Engineer: The target is a DUF4224 domain-containing protein from Xanthomonadaceae: MTALTLSKSEVAQLTRSPQKARQVAFLVRNGIRHYIDAYGWPVVMRSTVEGRDAPSRPEKPKWSPGLI

The starting nanobody, numbered sequentially like the target, is: DVQLVESGGGLVQAGGSLRVSCAASGRTSSIYTMGWFRQAPGKEREFVAAINLVVGKTYYADSVKGRFTISRDSAKNTVYLQMNSLKPEDTAVYYCAASASPTRIRYYLEGEYNYWGQGTQVTVSS

Computed backbone of the complex, before any changes:
């Protein structure tokens, strides 16, 4: 089962700290979208840090502007 | 600030297996994604595989899915690429790359990666 939000250990790894105040400071400083739970812990969506799976289509073009 | 060193390249017969490694040193706590690219003679460098170091999600180019596996040893800041069922067209210099972005990236694009290794040669003979 893939949780929608990062686990406590994943947030600690992302922010390089086990302390909630330092975790929130990291997220704010780096502009990383997050929410705060009732106990002050940051909640981060998994999609905020995961890369996007490439679809199996050619992506093209045809012709394509290039940048995305 | 961050150095990447590849190892494990060599000569292998078609159908065989080989594992290449990428060791990161320096400010490794700032790295959030590591990946592999390859460049065959006369061709442009292409994406092979990547791993997100926070969540462990892996990504593969279609040409290697089912044959190659990217993994990591978080205790050693090392990423591995296990290459099975090798074909002559897998012959290339394999480059390790790393991104310092804490948010998601387009892992298949070279421009998303801040650090690059020197490359290790993999030669698959028929």
């Amino acid at each position: 089962m893939t949780a929608l939000t990062l686990s406590k250990s994943e947030v600690a790894q992302l922010t390089r700290s086990p302390q909630k105040a330092r975790q929130v400071a990291f997220l704010v400083r780096n502009g990383i979208r997050h929410y705060i739970d009732a106990y002050g812990w940051p909640v981060v969506m998994r999609s905020t840090v995961e890369g996007r799976d490439a679809p199996s289509r050619p992506e093209k073009p045809k012709w394509s502007p290039g940048l995305i | 600030d961050v150095q990447l060193v590849e190892s494990g390249g060599g000569l292998v017969q078609a159908g065989g297996s080989l594992r290449v490694s990428c060791a990161a040193s320096g400010r490794t706590s700032s790295i959030y994604t590591m990946g592999w690219f390859r460049q065959a003679p006369g061709k442009e460098r292409e994406f092979v595989a990547a791993i997100n170091l926070v969540v462990g999600k892996t990504y593969y180019a279609d040409s290697v899915k089912g044959r190659f596996t990217i993994s990591r040893d978080s205790a050693k800041n090392t990423v591995y690429l296990q290459m099975n069922s090798l074909k002559p067209e897998d012959t290339a210099v394999y480059y390790c790359a790393a991104s310092a972005s804490p948010t998601r990236i387009r892992y298949y694009l070279e421009g998303e990666y801040n650090y690059w290794g020197q490359g290790t040669q993999v030669t698959v003979s028929s």

Analyst: Every structure and binding outcome here is computed, with none measured.

Engineer: What happens with L to I at position 109 and N to D at position 114 of the binder?

Analyst: Predicted binding is essentially unchanged. Neither CDR3 position has a lasting contact with the target before or after, which may explain it. The starting design remains the baseline.

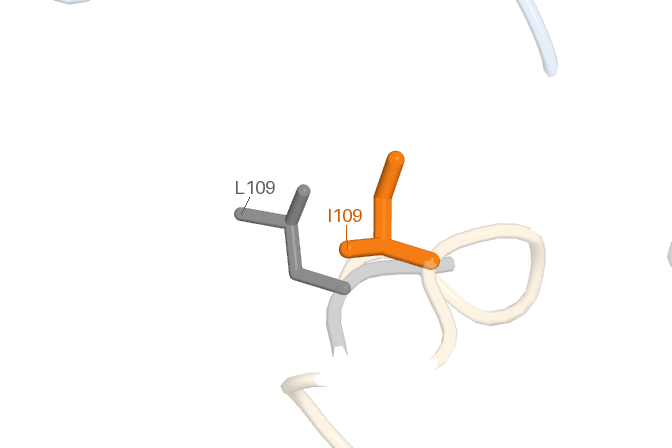
L to I at position 109, with no target residue near enough to draw; close-ups show old side chains in gray, new ones in orange and target residues in blue. Throughout, dashed lines are the polar contacts of just the one model drawn; the text goes by what most predictions agree on, which may be fewer bonds.

Engineer: How about S to D at position 29 and K to Y at position 57?

Analyst: The predicted effect is negative. In CDR1, D29 keeps the backbone hydrogen bond to target R16 and adds packing there. In CDR2, Y57 rests against target R46 as well as E50, which the lysine already touched. Removing a positive charge beside acidic E50 may cost more than the added packing returns.

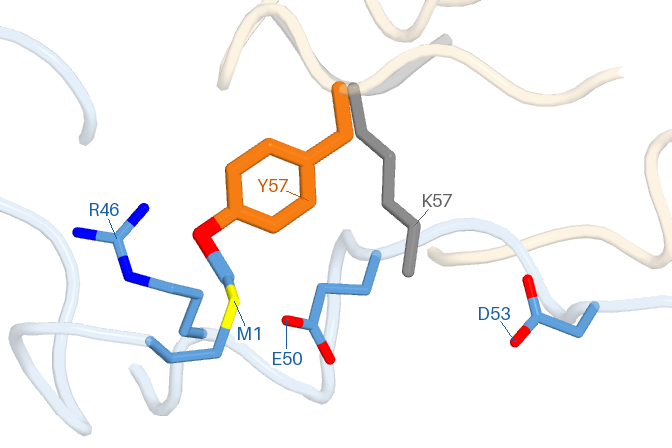
K to Y at position 57, with target M1, R46, E50 and D53.

Engineer: And P to S at position 102 with R to F at position 104?

Analyst: This variant is expected to be a much weaker binder. In the baseline's CDR3, P102 sits against target F26 and I32, while R104 pairs its backbone with target T48 and leans on V49 and E50. The variant cannot be placed reliably on the target, so its contacts are unknown. Losing proline's rigidity and nonpolar ring is one possible cause.

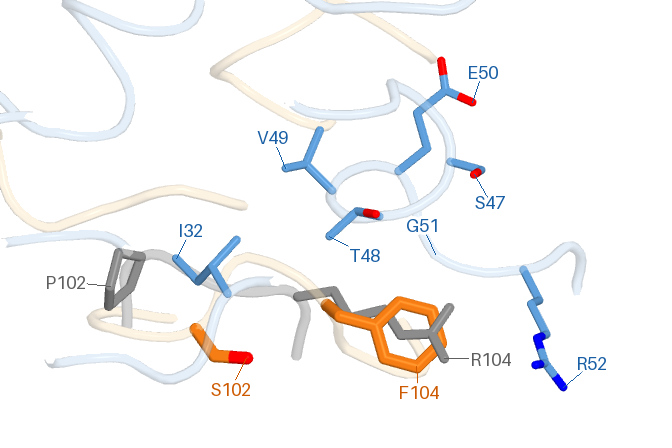
P to S at position 102 and R to F at position 104, with target I32 and S47 through R52.

Engineer: What about Y to Q at position 59 and Y to K at position 107?

Analyst: The pair is predicted to weaken binding. Both tyrosines lie against target G51, and Y59 also hydrogen bonds to its backbone. Q59 only grazes target A54 and P55, and K107 hardly reaches E50. Glycine leaves the backbone exposed, a surface that flat rings probably cover better than flexible chains.

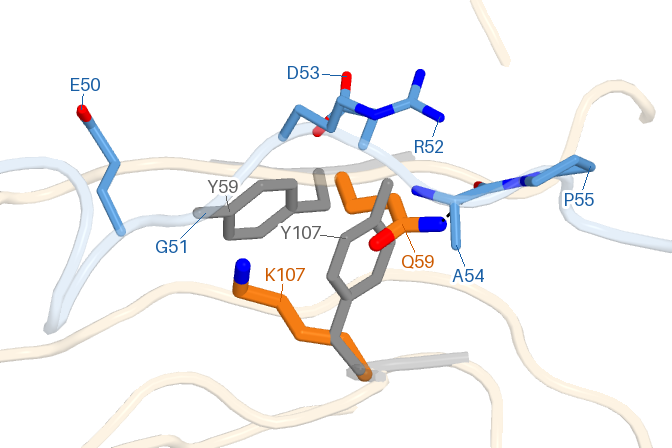
Y to Q at position 59 and Y to K at position 107, with target E50 through P55.

Engineer: Suppose we take Y to D at position 59 and R to Y at position 106.

Analyst: The predicted effect is about neutral, so the baseline stays. D59 trades the contacts with target G51 for a hydrogen bond to the A54 backbone, close to the like charge of D53. In CDR3, where R106 had no persistent contact, Y106 packs against and hydrogen bonds to target R52. Gains and losses may cancel.

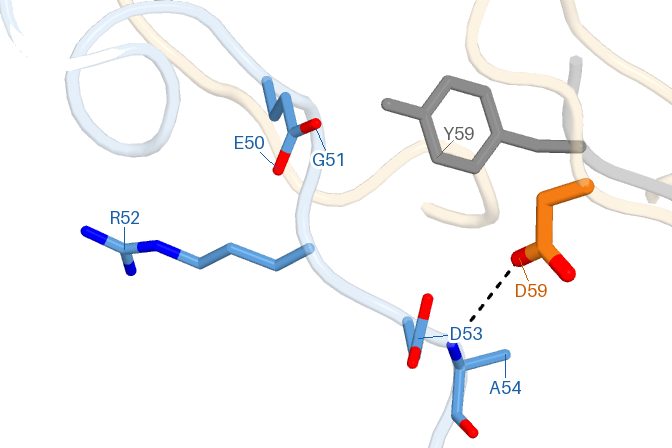
Y to D at position 59, with target E50 through A54.

Engineer: What does S to D at position 29 do alongside V to I at position 55?

Analyst: Binding is predicted to stay about level, and neither mutation is kept. D29 again adds packing on target R16. In CDR2, V55 only brushes target L6, E10, R46, V49 and E50, while I55 settles against E50. Since D29 is tolerated here, Y57 looks the likelier liability in the earlier pairing.

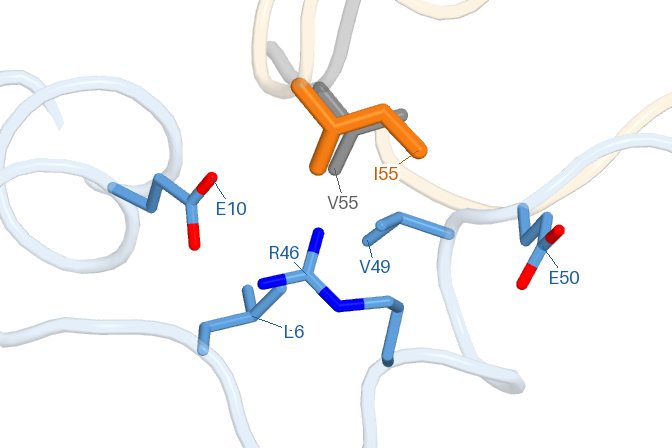
V to I at position 55, with target L6, E10, R46, V49 and E50.

Engineer: And N to K at position 52 with L to Q at position 53?

Analyst: That gives an expected weaker binder. In CDR2, K52 preserves the hydrogen bond to the target's V49 backbone and adds packing on E50. However, the backbone bond from binder L53 to target Q13 disappears with Q53. That loss may contribute, though the two mutations cannot be separated.

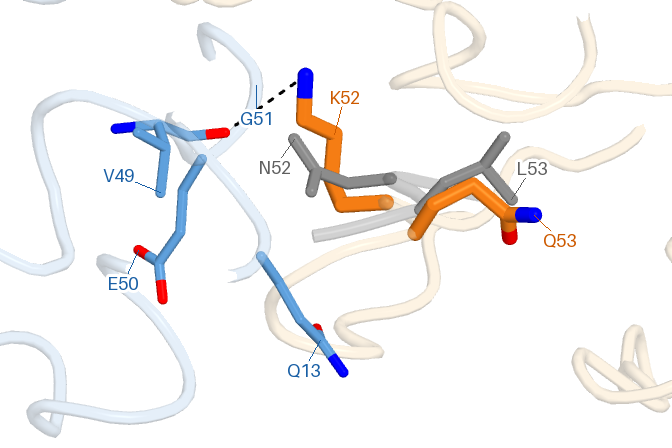
N to K at position 52 and L to Q at position 53, with target Q13, V49, E50 and G51.

Engineer: What about S to I at position 29 and R to G at position 104?

Analyst: The predicted effect is positive, and this becomes the baseline. I29 adds packing on target R16 while keeping its backbone bond. G104 gives up arginine's packing on target V49 and E50 but retains the backbone pairing with T48. Binder I31 gains a backbone bond to R16, and Y107 engages target D53. Glycine may let CDR3 fit more closely. The bond from binder L53 to target Q13 is lost here too, so it seems dispensable.

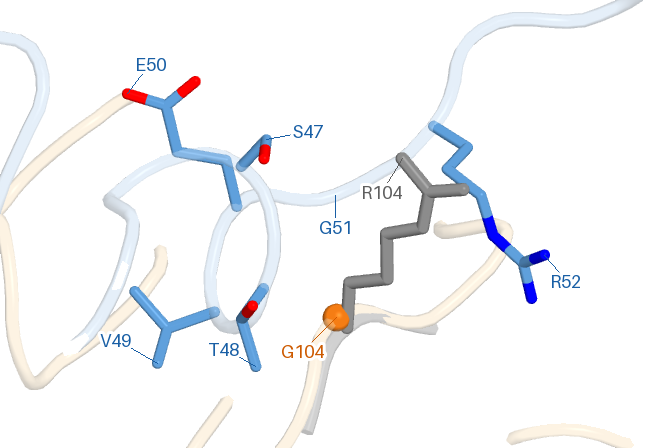
R to G at position 104, with target S47 through R52.

Engineer: From there, how do Y to F at position 32 and Y to K at position 59 fare?

Analyst: They are predicted to weaken binding. In CDR1, F32 still packs against target L14 and R16, but lacks the hydroxyl that bonded to the L14 backbone. K59 exchanges the contacts with target G51 for a salt bridge to D53. That charge pair apparently cannot make up for the combined losses.

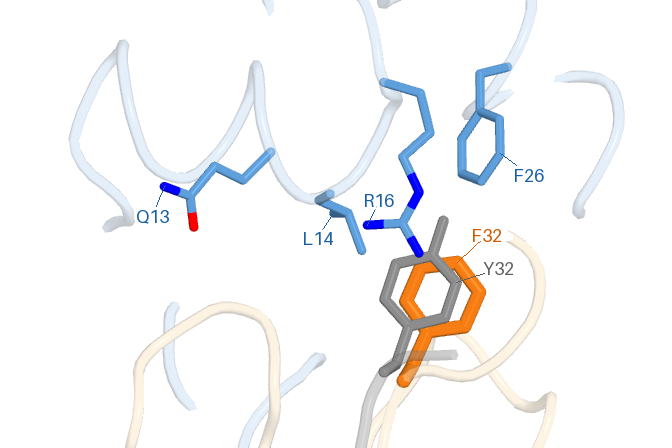
Y to F at position 32, with target Q13, L14, R16 and F26.

Engineer: What about N to H at position 52 and V to L at position 55?

Analyst: This variant is expected to be a stronger binder, and both mutations carry forward. H52 maintains the hydrogen bond to the target's V49 backbone. L55 packs against target E10, V49 and E50, which valine only skimmed, and binder G104 gains a backbone bond to target R52. Leucine's longer reach plausibly fills a gap, though histidine may also contribute.

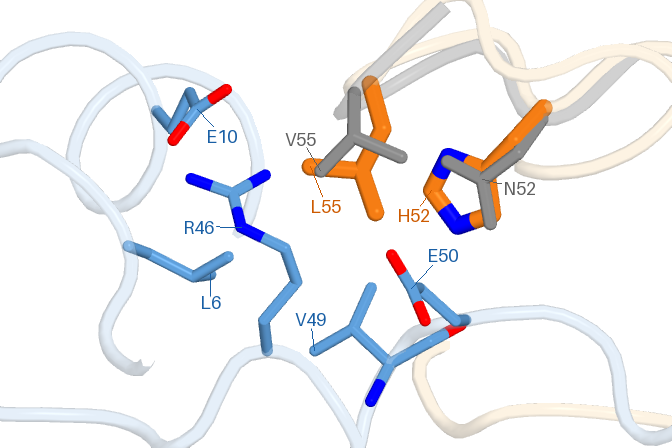
N to H at position 52 and V to L at position 55, with target L6, E10, R46, V49 and E50.

Engineer: And I to D at position 29 with Y to K at position 59?

Analyst: The predicted effect is strongly negative. D29 keeps the backbone bond to target R16, and K59 again leaves G51 for a salt bridge with D53. Binder K57 loses its salt bridge to target E50, and G104 its bond to target R52. Both variants containing K59 fall behind, suggesting lysine is a poor substitute for that ring.

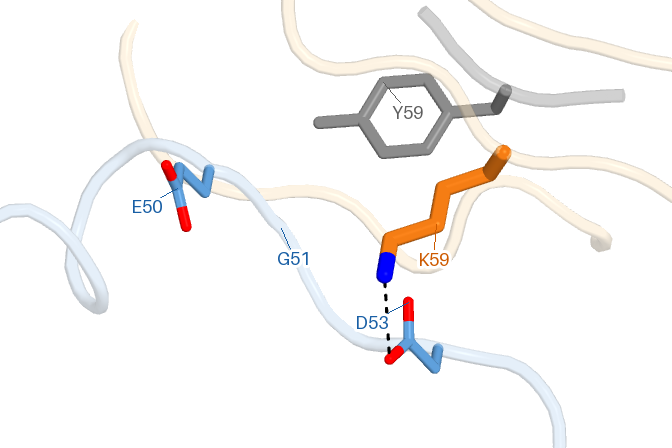
Y to K at position 59, with target E50, G51 and D53.

Engineer: How about Y to H at position 59 and I to W at position 105?

Analyst: Together they are predicted to weaken binding greatly. H59 bonds to the backbone of target E50 instead of G51. In CDR3, I105 paired its backbone with target R52, whereas W105 bonds to the T48 backbone. Three other links vanish: binder H52 to target V49, K57 to E50, and G104 to T48. The bulky tryptophan may displace the loop.

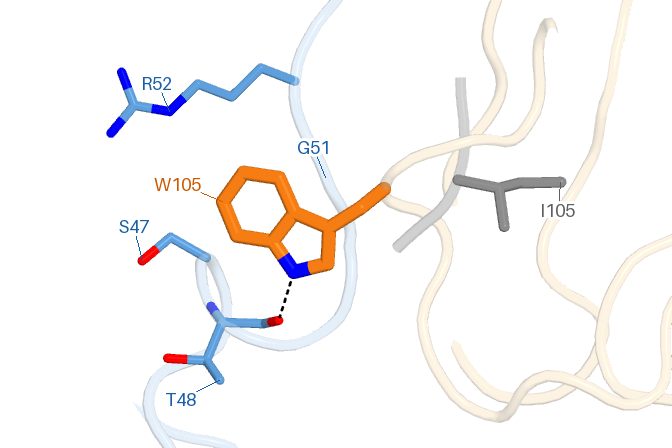
I to W at position 105, with target S47, T48, G51 and R52.

Engineer: What happens with T to I at position 103 and I to P at position 105?

Analyst: A far weaker binder is expected. I103 packs against target I32 as threonine did, and P105 retains the backbone bond to target R52, so the local contacts do not explain it. Those same three links disappear, however. Proline's constrained backbone or isoleucine's extra bulk could be shifting CDR3.

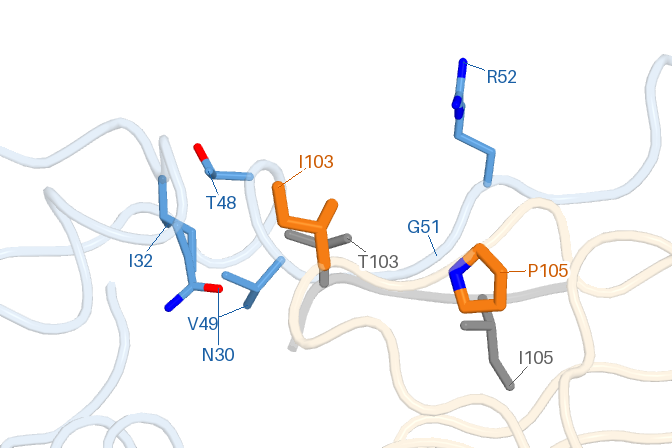
T to I at position 103 and I to P at position 105, with target N30, I32, T48, V49, G51 and R52.

Engineer: And restoring two starting residues, I to S at position 29 and G to R at position 104?

Analyst: The predicted effect is large and negative. S29 keeps its backbone bond to target R16. G104 had backbone bonds to target T48, V49 and R52, while R104 bonds to the S47 backbone and packs along V49 through R52, bringing two positive charges together. The links from binder H52 and K57 go as well. Backbone fit seems to matter more here than extra packing, although position 29 may share responsibility.

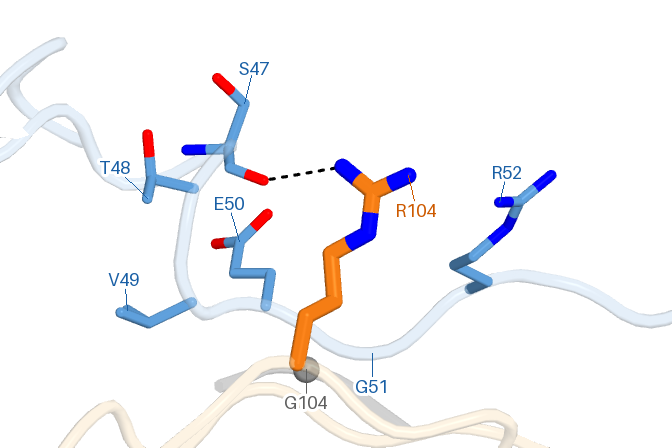
G to R at position 104, with target S47 through R52.

Engineer: What about A to K at position 100 and Y to K at position 108?

Analyst: These CDR3 mutations are predicted to strengthen binding, giving a new baseline. Position 100 has no stable target contact either way. Y108 rested against target D53 and A54, while K108 keeps the D53 packing and adds a salt bridge. Binder Y107 loses its hydrogen bond to D53 but gains backbone pairing with target R52. Matching D53's charge is a plausible reason, though an indirect effect of K100 remains possible.

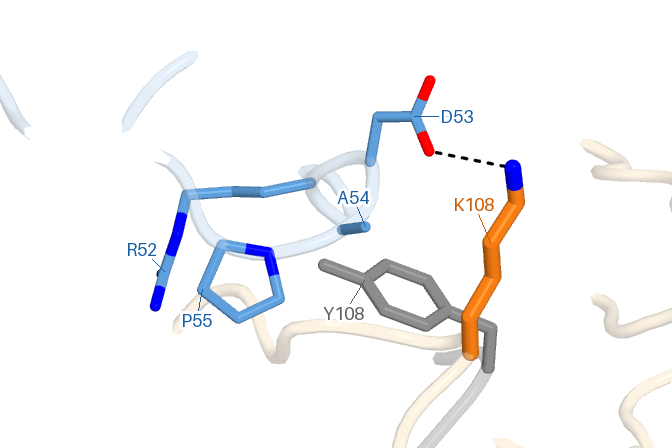
Y to K at position 108, with target R52 through P55.

Engineer: How do P to F at position 102 and T to N at position 103 fare?

Analyst: The variant is expected to be a much weaker binder. P102 sat against target F26, N30 and I32, while F102 spreads across L14, F26, L27, I32 and V49. N103 loosens threonine's contact with target I32. Hydrogen bonds from binder I31 to target R16 and from H52 to V49 are lost. The large ring may reach more hydrophobic surface at the cost of shifting neighboring loops.

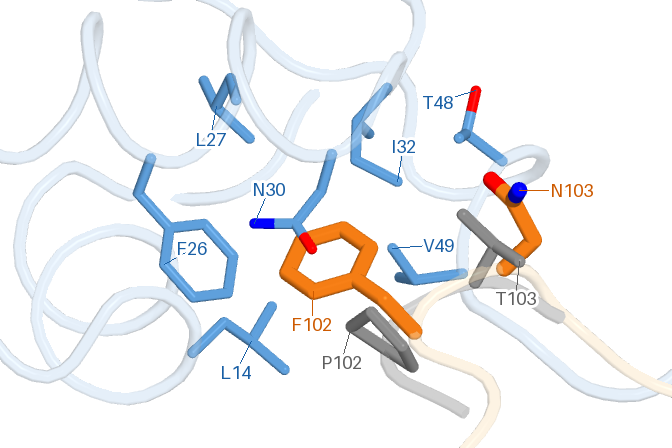
P to F at position 102 and T to N at position 103, with target L14, F26, L27, N30, I32, T48 and V49.

Engineer: And Y to R at position 32 with L to V at position 109?

Analyst: They are predicted to weaken binding sharply. R32 still bonds to the target's L14 backbone, but loses tyrosine's packing on L14 and R16 and its hydrogen bond to R16, whose positive charge it now faces. Binder I31 also loses its bond there. Position 109 stays clear of the target, making R32 the likelier cause.

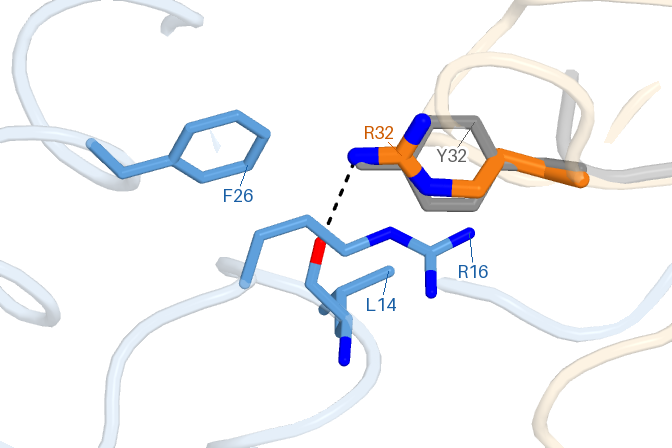
Y to R at position 32, with target L14, R16 and F26.

Engineer: What about I to D at position 29 and K to D at position 108?

Analyst: The predicted effect is negative. D29 retains the backbone bond to target R16 but drops isoleucine's packing. D108 loses the salt bridge to target D53 and makes only glancing contact with R52 through A54. This fits a preference for positive charge at 108, though the lost packing may matter too.

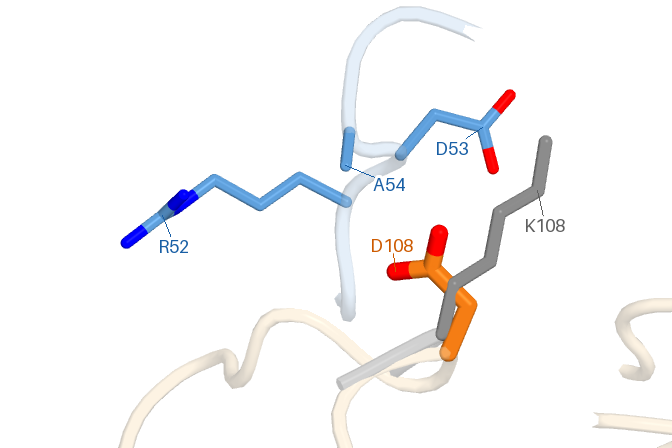
K to D at position 108, with target R52, D53 and A54.

Engineer: Which design comes out best overall?

Analyst: The one carrying I29, H52, L55, K100, G104 and K108. It is expected to be a far stronger binder than the start, and its interface is modelled with confidence: DVQLVESGGGLVQAGGSLRVSCAASGRTISIYTMGWFRQAPGKEREFVAAIHLVLGKTYYADSVKGRFTISRDSAKNTVYLQMNSLKPEDTAVYYCAASKSPTGIRYKLEGEYNYWGQGTQVTVSS

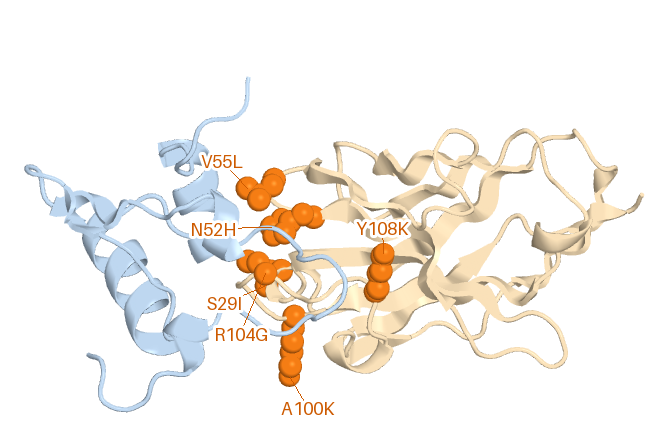
The whole final complex, with the target in pale blue, the binder in pale orange and side chains that differ from the start as orange spheres.

Engineer: What does this target want from a binder?

Analyst: The predictions favor a CDR3 whose backbone bonds to target T48 and R52, with glycine at 104 and isoleucine at 105. They favor compact P102 and T103 against the target's patch around F26 and I32, Y107 along G51 through D53, and a positive side chain at 108 beside D53.

In CDR1, they favor nonpolar I29 against target R16, and Y32 supplying both a ring and a hydroxyl to L14 and R16. In CDR2, they favor H52 bonding to the target's V49 backbone, leucine at 55 reaching E10, V49 and E50, lysine at 57 near E50, and tyrosine at 59 over G51.

Since every mutation came paired, these individual preferences are inferences. The predictions argue against large side chains at binder positions 102, 104 and 105, positive charge at 32 or 104 facing the target's arginines, and extra packing that comes at the expense of hydrogen bonds to the target's backbone.